Client: The residue that stands out at this site is a tryptophan, set in a strand of the target, BTNL8 isoform 2 from Pongo abelii, with charged neighbors on either side. The binder is a nanobody of 113 residues. Here are the two chains, each numbered sequentially from its first residue.
Target: MAFMLILVLSFYKLASGQWQVTGPGKFVQASVGEDAVFSCSLFPETSAEAMEVRFFRNQLHAVVHLYRDGEDWESKQMPQYRGRTELVKDSIAGGHVSLRLKNITPSDIGLYGCWFSSQIYDEEATWELRVAGQENPGGIGLEKKARPGRIERRPETCSGGDSGSRDSSPAALCF
Starting nanobody: DVQLVESGGGLVQPGGSLRLSCAASESFIEYYNMAWYRQGPGEQRELVAVIRYTGEKIYADSVKGRFTISRDNAKNMVYLLMSNLRPEDTAVYYCNRGSRGPWGQGTQVTVSS

Backbone model:
């Protein structure tokens, strides 16, 4: 019974042009200094080539990566993601995409999502990115990349410098 | 949790006009496609108009040339200007983000002599 109902619902959704978005699951785990991969797909399979595909952080306007009009739009990304994202589109005709987020830092921890939009229909999925500096068995590669020069959120320009404290600014204040 | 509240419905004579309003609880609606749907007595909910986040407008054939969808992103508002209304336009009208719920209470439009 459940199998036949699933088949009927799948045919109905395909015939109506409606689809659902499947994300990478509840959460994605990544290590500092390595890449995270966020896989999203449409069900039933529907081409996403002509769609807008937006990867976002927390809310839809906070753009991690934008695919639109068959192109990737770096100028629309939040500054902290520019140069750090690659959309894998090999299976986009079947409704499958993956976003590679490069060089993970602890500041990347949070809620992410993928949003797909056709002319009159859109859907999304969300997940949590969890980041640990030592989760790799060796840990060595992550420690080598744990301190790229810009992952520290202690820029002197954010603090104003009146107190003379070099560590006065939290990283969140400089986003 | 965006809440959408429809208003502006009422009783109107055939050939009349109404403007429906949709107020959003949050300021980010400009990033979404917004739509008006309607449901007549005993009928399924049907798409009336879409305004895409790009500004492109798409209408059901039954309302083309008579209805105009618009939005004011600064006020978090979506509008449906309905002109030359007909009895078959009688329905509860709903504003929504895309084609999915949750649906609000809607606003009743009744066209009768």
């Amino acid at each position: 019974m459940a199998f036949m109902l699933i088949l009927v619902l799948s045919f109905y959704k395909l015939a109506s042009g409606q689809w659902q978005v499947t994300g990478p699951g509840k959460f994605v785990q990544a290590s500092v200094g390595e890449d995270a991969v966020f896989s999203c797909s449409l069900f039933p399979e529907t081409s996403a080539e002509a769609m807008e595909v937006r990867f976002f952080r927390n809310q839809l306007h906070a753009v991690v990566h934008l695919y639109r009009d068959g192109e990737d739009w770096e100028s629309k990304q939040m500054p902290q993601y520019r140069g750090r994202t690659e959309l894998v589109k090999d299976s986009i005709a079947g409704g499958h995409v993956s976003l590679r987020l490069k060089n993970i830092t602890p500041s990347d921890i949070g809620l992410y999502g993928c949003w797909f939009s056709s002319q009159i229909y859109d859907e999304e999925a969300t997940w949590e990115l969890r980041v640990a500096g030592q989760e790799n068995p060796g840990g060595i590669g992550l420690e080598k990349k744990a301190r790229p020069g810009r992952i520290e959120r202690r820029p002197e320009t954010c603090s104003g410098g009146d107190s003379g404290s070099r560590d006065s600014s939290p990283a969140a204040l400089c986003f | 949790d965006v809440q959408l509240v429809e208003s502006g419905g009422g009783l109107v004579q055939p050939g009349g006009s109404l403007r429906l309003s949709c107020a959003a609880s949050e300021s980010f609606i400009e990033y979404y496609n917004m739509a008006w749907y309607r449901q007549g007595p005993g009928e399924q909910r049907e798409l009336v108009a879409v305004i895409r986040y790009t500004g492109e407008k798409i209408y059901a054939d039954s309302v083309k040339g008579r209805f105009t969808i618009s939005r004011d992103n600064a006020k978090n508002m979506v509008y449906l200007l309905m002109s030359n209304l007909r009895p078959e336009d009688t329905a509860v009208y709903y504003c929504n983000r895309g084609s999915r719920g949750p649906w609000g209470q809607g606003t009743q439009v009744t066209v009768s002599s």
How does the starting design meet that tryptophan, and how far can I trust the answer?

Consultant: The tryptophan is the target's Trp115, and the binder's Tyr53, in CDR2, lies against it while hydrogen-bonding to the target's Glu52. Around that center, binder Tyr31 touches His61, Tyr32 covers Leu60, Asn33 hydrogen-bonds to Ser117, and Arg100 in CDR3 forms a salt bridge with Glu123. Leu47 and Val50 rest on Ile120. All of this is computed: the complexes are models, and the verdicts on binding are predictions made from them, not measurements.

Client: Take that as the parent. The first design combines Y31L in CDR1, Y53T in CDR2 and G98R in CDR3. What happens?

Consultant: It is strongly disfavored by the calculation, and the parent stays. The model finds no placement it trusts, so the new contacts can't be read. Both tyrosines give up their aromatic rings, which probably costs contact with His61 and Trp115. Gly98 sits only near Asp122, and the part played by arginine there can't be separated out.

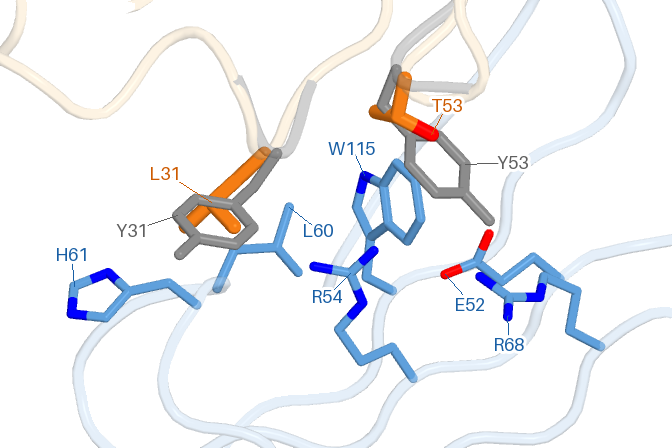
Y31L and Y53T near target residues His61, Glu52 and Trp115, with the old side chains in gray, the new ones in orange and the target's in blue. Here and below, any dashes link polar atoms that lie close in one sampled model; the text counts only contacts that most of the models share.

Client: The next design keeps a ring at position 31 with Y31W, and adds N33Q in CDR1 and S99D in CDR3.

Consultant: By the score it is far inferior to the parent, which is retained. Again the pose is too uncertain to interpret. In the parent, Asn33 hydrogen-bonds to Ser117 and Ser99 touches Tyr121. S99D brings a negative charge to a loop that faces target acids, a likely handicap, though the three replacements are not tested apart.

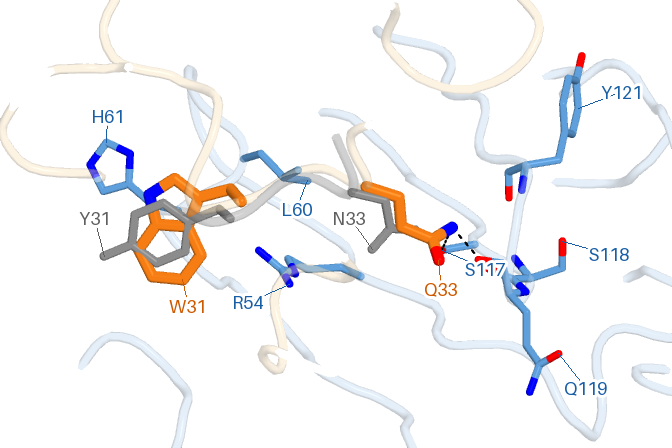
Y31W and N33Q beside target residues His61 and Ser117.

Client: And S99A alone, a small change in CDR3?

Consultant: The predictions hardly distinguish it from the parent, so it is not carried forward. Ala99 still touches Tyr121 and also reaches Gln18, in a slightly moved pose. Serine and alanine are close in size, which may be why so little changes.

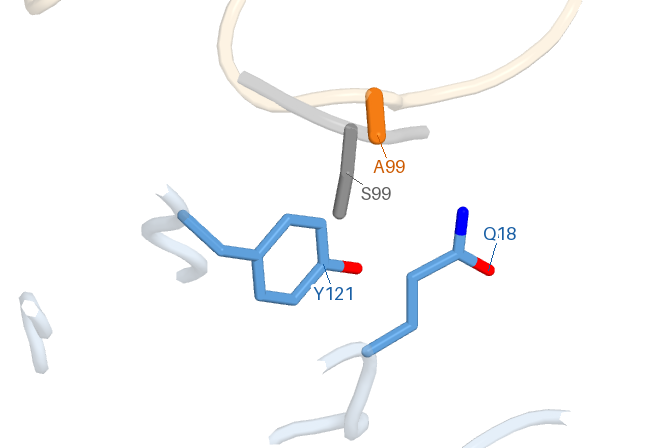
S99A next to target residues Gln18 and Tyr121.

Client: Now V50A and Y53D in CDR2, with R100L in CDR3.

Consultant: This design is predicted to impair binding, and the parent stands. No reliable pose emerges. What is at stake is clear from the parent: Val50 against Ile120, Tyr53 on Glu52 and Trp115, and Arg100 paired with Glu123. Leucine carries no charge, so R100L must give up that salt bridge, a probable part of the loss.

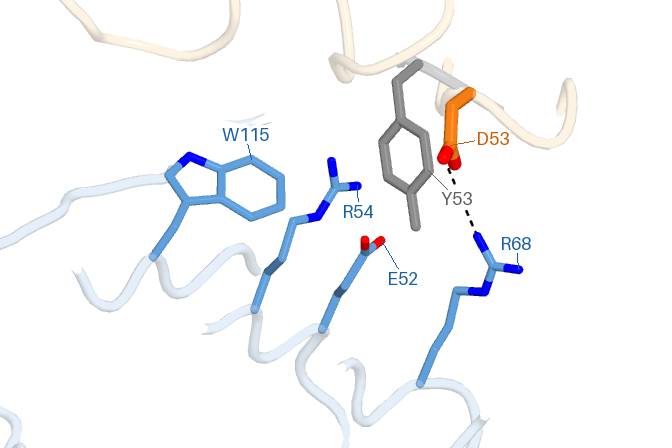
Y53D near target residues Glu52, Arg54, Arg68 and Trp115.

Client: What about Y31H, Y53R and S99T together?

Consultant: The modelled interface deteriorates badly, and the parent is kept. The model can't settle the complex with confidence. Arginine at 53 could in principle pair with Glu52, but it lacks the aromatic ring that tyrosine lays on Trp115, and that may matter more. The shares of Y31H and S99T remain unknown.

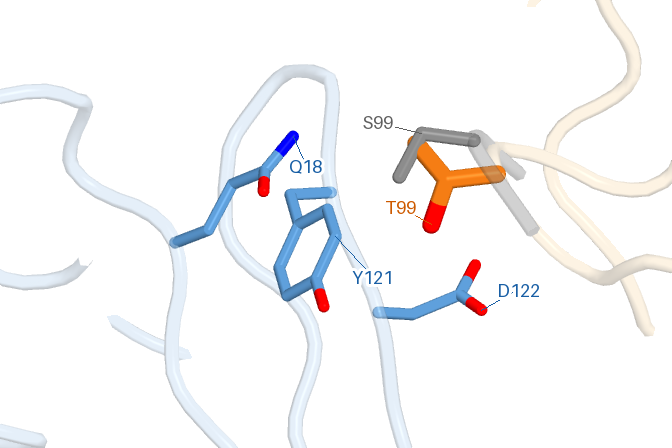
S99T near target residues Gln18, Tyr121 and Asp122.

Client: Next, three neighbors in CDR3: G98S, S99A and G101P.

Consultant: The modelled interface improves, and this design becomes the parent. Ser98 now hydrogen-bonds to Asp122, through both its side chain and its backbone, and touches Tyr121, where glycine does little. Arg97 gains a salt bridge with Asp122. Ala99 is only close to Gln18, and Pro101, like the glycine before it, has no steady contact. Since S99A alone changes almost nothing, the gain likely rests on G98S, G101P or the combination; serine's polar side chain offers a plausible reason.

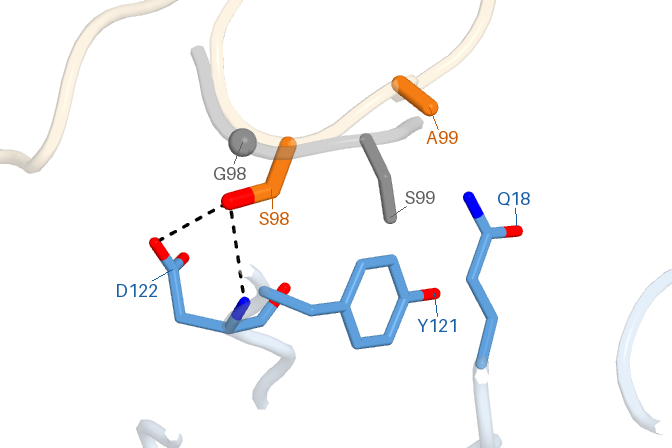
G98S and S99A with target residues Gln18, Tyr121 and Asp122.

Client: On that new parent, try three CDR1 replacements: S27Y, E30D and Y32K.

Consultant: It is inferior by the score, so the parent doesn't change. Tyr32 covers Leu60; Lys32 has no steady contact at all. Positions 27 and 30 touch nothing before or after. Arg52 gains a salt bridge with Glu52 and Tyr31 meets Pro155, but this doesn't make up the deficit. A charged lysine is probably a poor match for greasy Leu60.

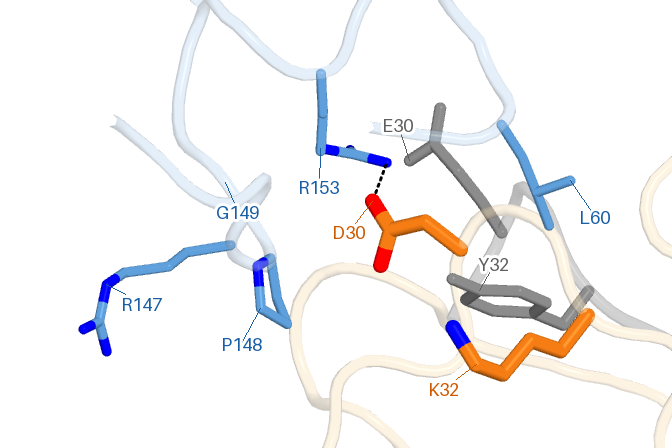
Y32K and E30D, drawn with target residues Leu60, Arg147, Pro148, Gly149 and Arg153.

Client: Then E56K by itself, in CDR2?

Consultant: It is favored by the calculation and becomes the parent. Glu56 merely lies near Gln119, whereas Lys56 hydrogen-bonds to it, and Arg52 picks up a hydrogen bond to Ser117 as the pose adjusts. Lysine's longer reach may help here.

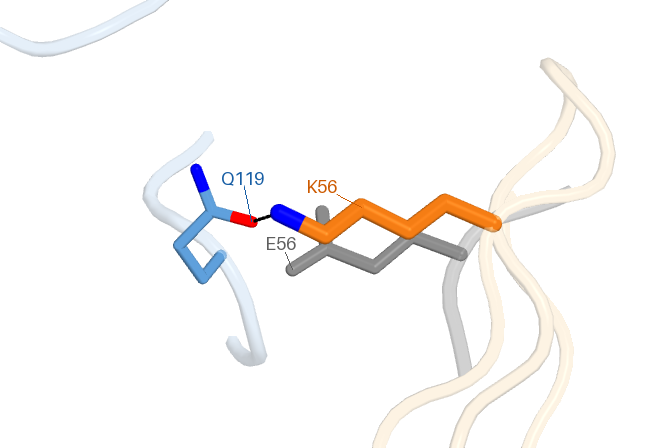
E56K beside target residue Gln119.

Client: From there, Y31F and N33S in CDR1 with Y53V in CDR2.

Consultant: Binding is predicted to be greatly impaired, and the parent holds. No dependable pose comes out. In this parent Tyr53 hydrogen-bonds to Glu52, Arg54 and Arg68 as well as lying on Trp115, while Asn33 hydrogen-bonds to Ser117 and Asp122. Valine can't make side-chain hydrogen bonds, so Y53V probably contributes, but the design doesn't isolate it.

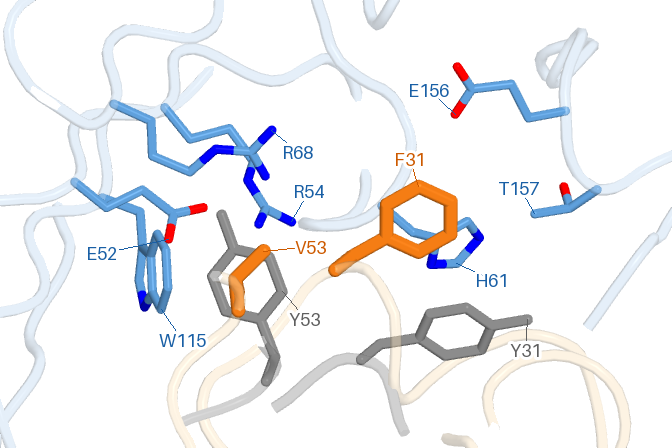
Y31F and Y53V around target residues Glu52, Arg54, His61, Arg68 and Trp115.

Client: Another trio: Y31V, N33D and R100Y.

Consultant: The calculation disfavors it heavily; the parent remains. The model has no confidence in how this variant docks. Arg100 pairs with both Asp122 and Glu123 in the parent, and R100Y removes that positive charge while N33D adds a negative one near Asp122. Both shifts in charge look unhelpful against an acidic patch.

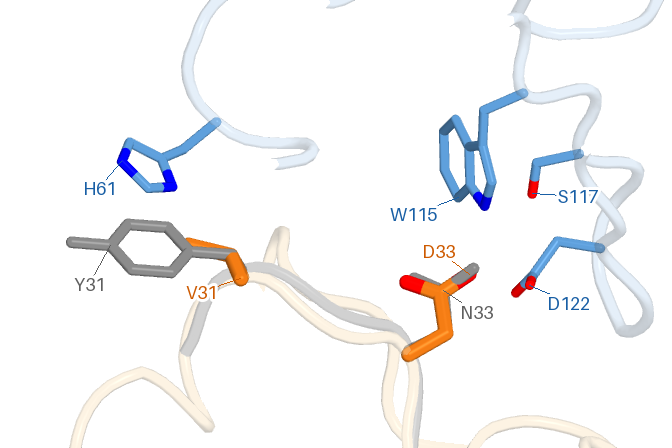
Y31V and N33D near target residues His61, Trp115, Ser117 and Asp122.

Client: How about Y32I in CDR1 with R97K and R100Y in CDR3?

Consultant: Far inferior by the score, and not adopted. With no trustworthy pose, only the parent's contacts can guide us: Tyr32 on Leu60, Arg97 paired with Glu124, Arg100 with Asp122 and Glu123. R97K keeps its charge and Y32I stays hydrophobic, so the charge lost in R100Y is the plainest suspect, though not a proven one.

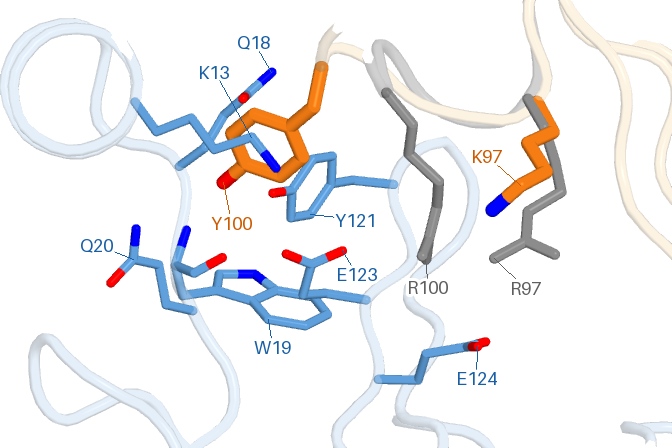
R100Y and R97K facing target residues Glu123 and Glu124, with Lys13, Gln18, Trp19, Gln20 and Tyr121 nearby.

Client: Let me isolate one position: Y53D, nothing else.

Consultant: The modelled interface deteriorates sharply, and the parent is kept. Asp53 forms a salt bridge with Arg54, but it sits close to Glu52, which has the same charge, and its contact with Trp115 disappears. Phe28 moves onto His61 without rescuing the design. Losing the aromatic ring and gaining that repulsion probably outweigh the new salt bridge.

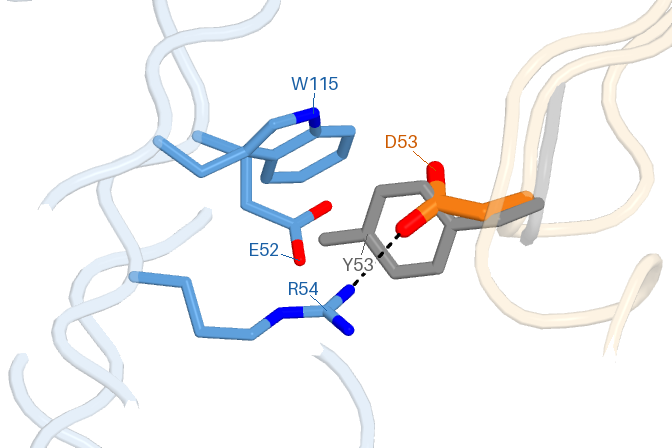
Y53D with target residues Glu52, Arg54 and Trp115.

Client: And I58Y alone, also in CDR2?

Consultant: No real difference is predicted, so the parent is unchanged. Tyr58 touches Gln119 and Ile120 just as Ile58 does. Lys56 loses its hydrogen bond to Gln119, apparently at little cost. Both side chains are large and partly or wholly hydrophobic, which may explain the tie.

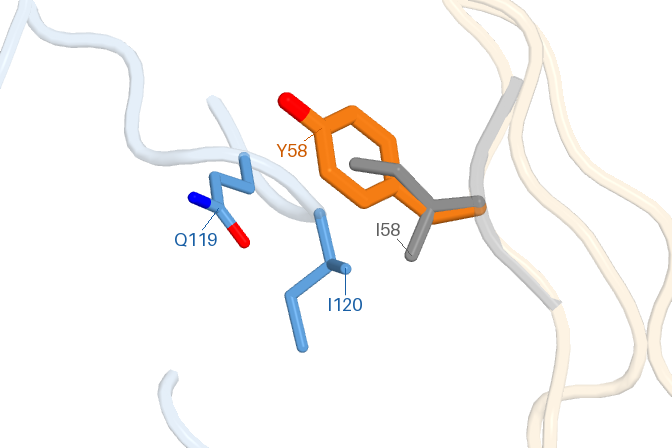
I58Y against target residues Gln119 and Ile120.

Client: Now Y32R in CDR1, with A99I and R100Y in CDR3.

Consultant: This one is predicted to bind much less well, and the parent survives. Arg32 keeps touching Leu60 and even pairs with Glu124, and Ile99 reaches Gln18. But Tyr100 turns to Lys13, Gln20 and the backbone of Trp19, leaving the acids that Arg100 held, and Arg97 loses Glu124. The lost charge pairing is a likely cause.

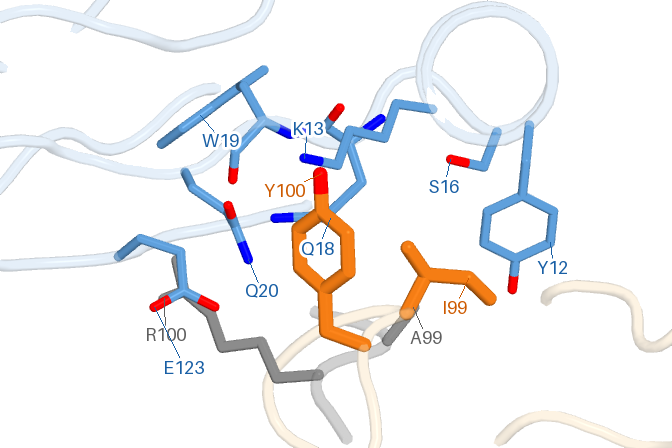
R100Y and A99I among target residues Lys13, Gln18, Trp19, Gln20 and Glu123.

Client: Next, three CDR2 replacements at once: Y53D, K57I and I58Y.

Consultant: It is far superior by the score and becomes the parent. Asp53 again pairs with Arg54 and lies near Glu52, but here it also touches Trp115, as does Asn33. Tyr31 adds a backbone hydrogen bond to Arg54. Yet Y53D alone is harmful and I58Y alone is neutral, so the gain must depend on K57I or on the combination. Position 57 touches nothing before or after, and the contacts don't fully explain the result.

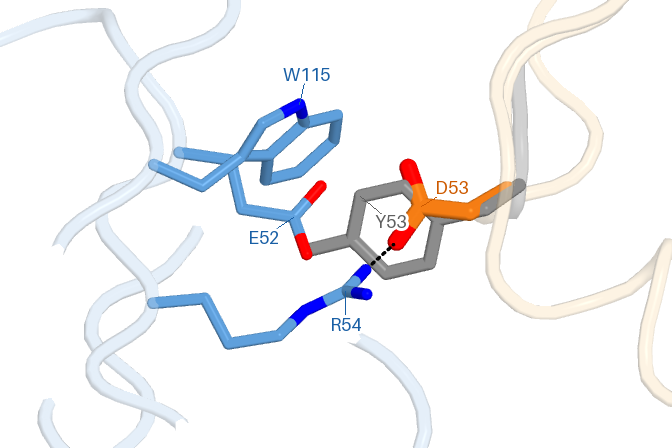
Y53D, in the design with K57I and I58Y, near target residues Glu52, Arg54 and Trp115.

Client: On that parent, Y32N, D53E and P101V?

Consultant: The calculation turns strongly against it, and the parent stays. The pose is unreliable once more. Asparagine is smaller and more polar than the tyrosine that covers Leu60, a plausible weakness; D53E keeps the charge, and its effect can't be singled out, nor can that of P101V.

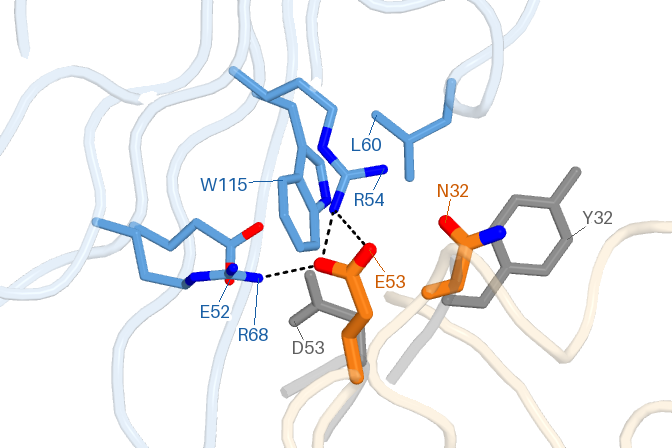
D53E and Y32N near target residues Glu52, Arg54, Leu60, Arg68 and Trp115.

Client: Which design leads overall, then?

Consultant: The one that joins G98S, S99A and G101P with E56K, Y53D, K57I and I58Y. It is predicted to be far better than the starting nanobody, with a confidently modelled interface, though whether it truly binds is unknown.
Best design: DVQLVESGGGLVQPGGSLRLSCAASESFIEYYNMAWYRQGPGEQRELVAVIRDTGKIYYADSVKGRFTISRDNAKNMVYLLMSNLRPEDTAVYYCNRSARPPWGQGTQVTVSS

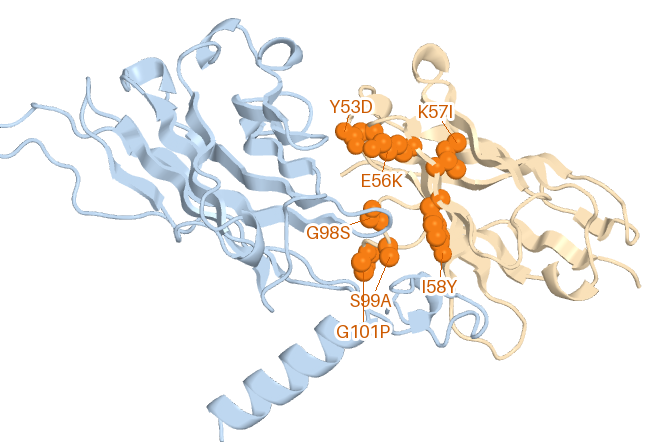
The whole complex, target in pale blue and binder in pale orange, with the side chains that differ from the start shown as orange spheres.

Client: What does this target want from a binder?

Consultant: The predictions favor positive charge in CDR3, facing the target's Asp122, Glu123 and Glu124. Arg97 and Arg100 supply it, and every design that replaces Arg100 with an uncharged residue does worse, though always alongside other edits. Ser98 adds a polar contact with Asp122, and position 99 tolerates a small residue.

In CDR1, they favor keeping Tyr31 on His61, Tyr32 on Leu60, and Asn33 with Ser117 and Asp122. No replacement tried at these positions appears in an improved design, but none is tested alone, so that lesson is tentative.

In CDR2, Leu47 from the framework, Val50 and a bulky residue at 58 cover Ile120. Lysine suits position 56, where it ends up paired with Asp69. Position 53 depends on its surroundings: tyrosine serves the earlier parents, and aspartate pays off only together with K57I and I58Y.

What to avoid, as far as the predictions go, is stripping charge from Arg100, adding acids opposite the Asp122 to Glu124 stretch, and judging a replacement at 53 without its neighbors.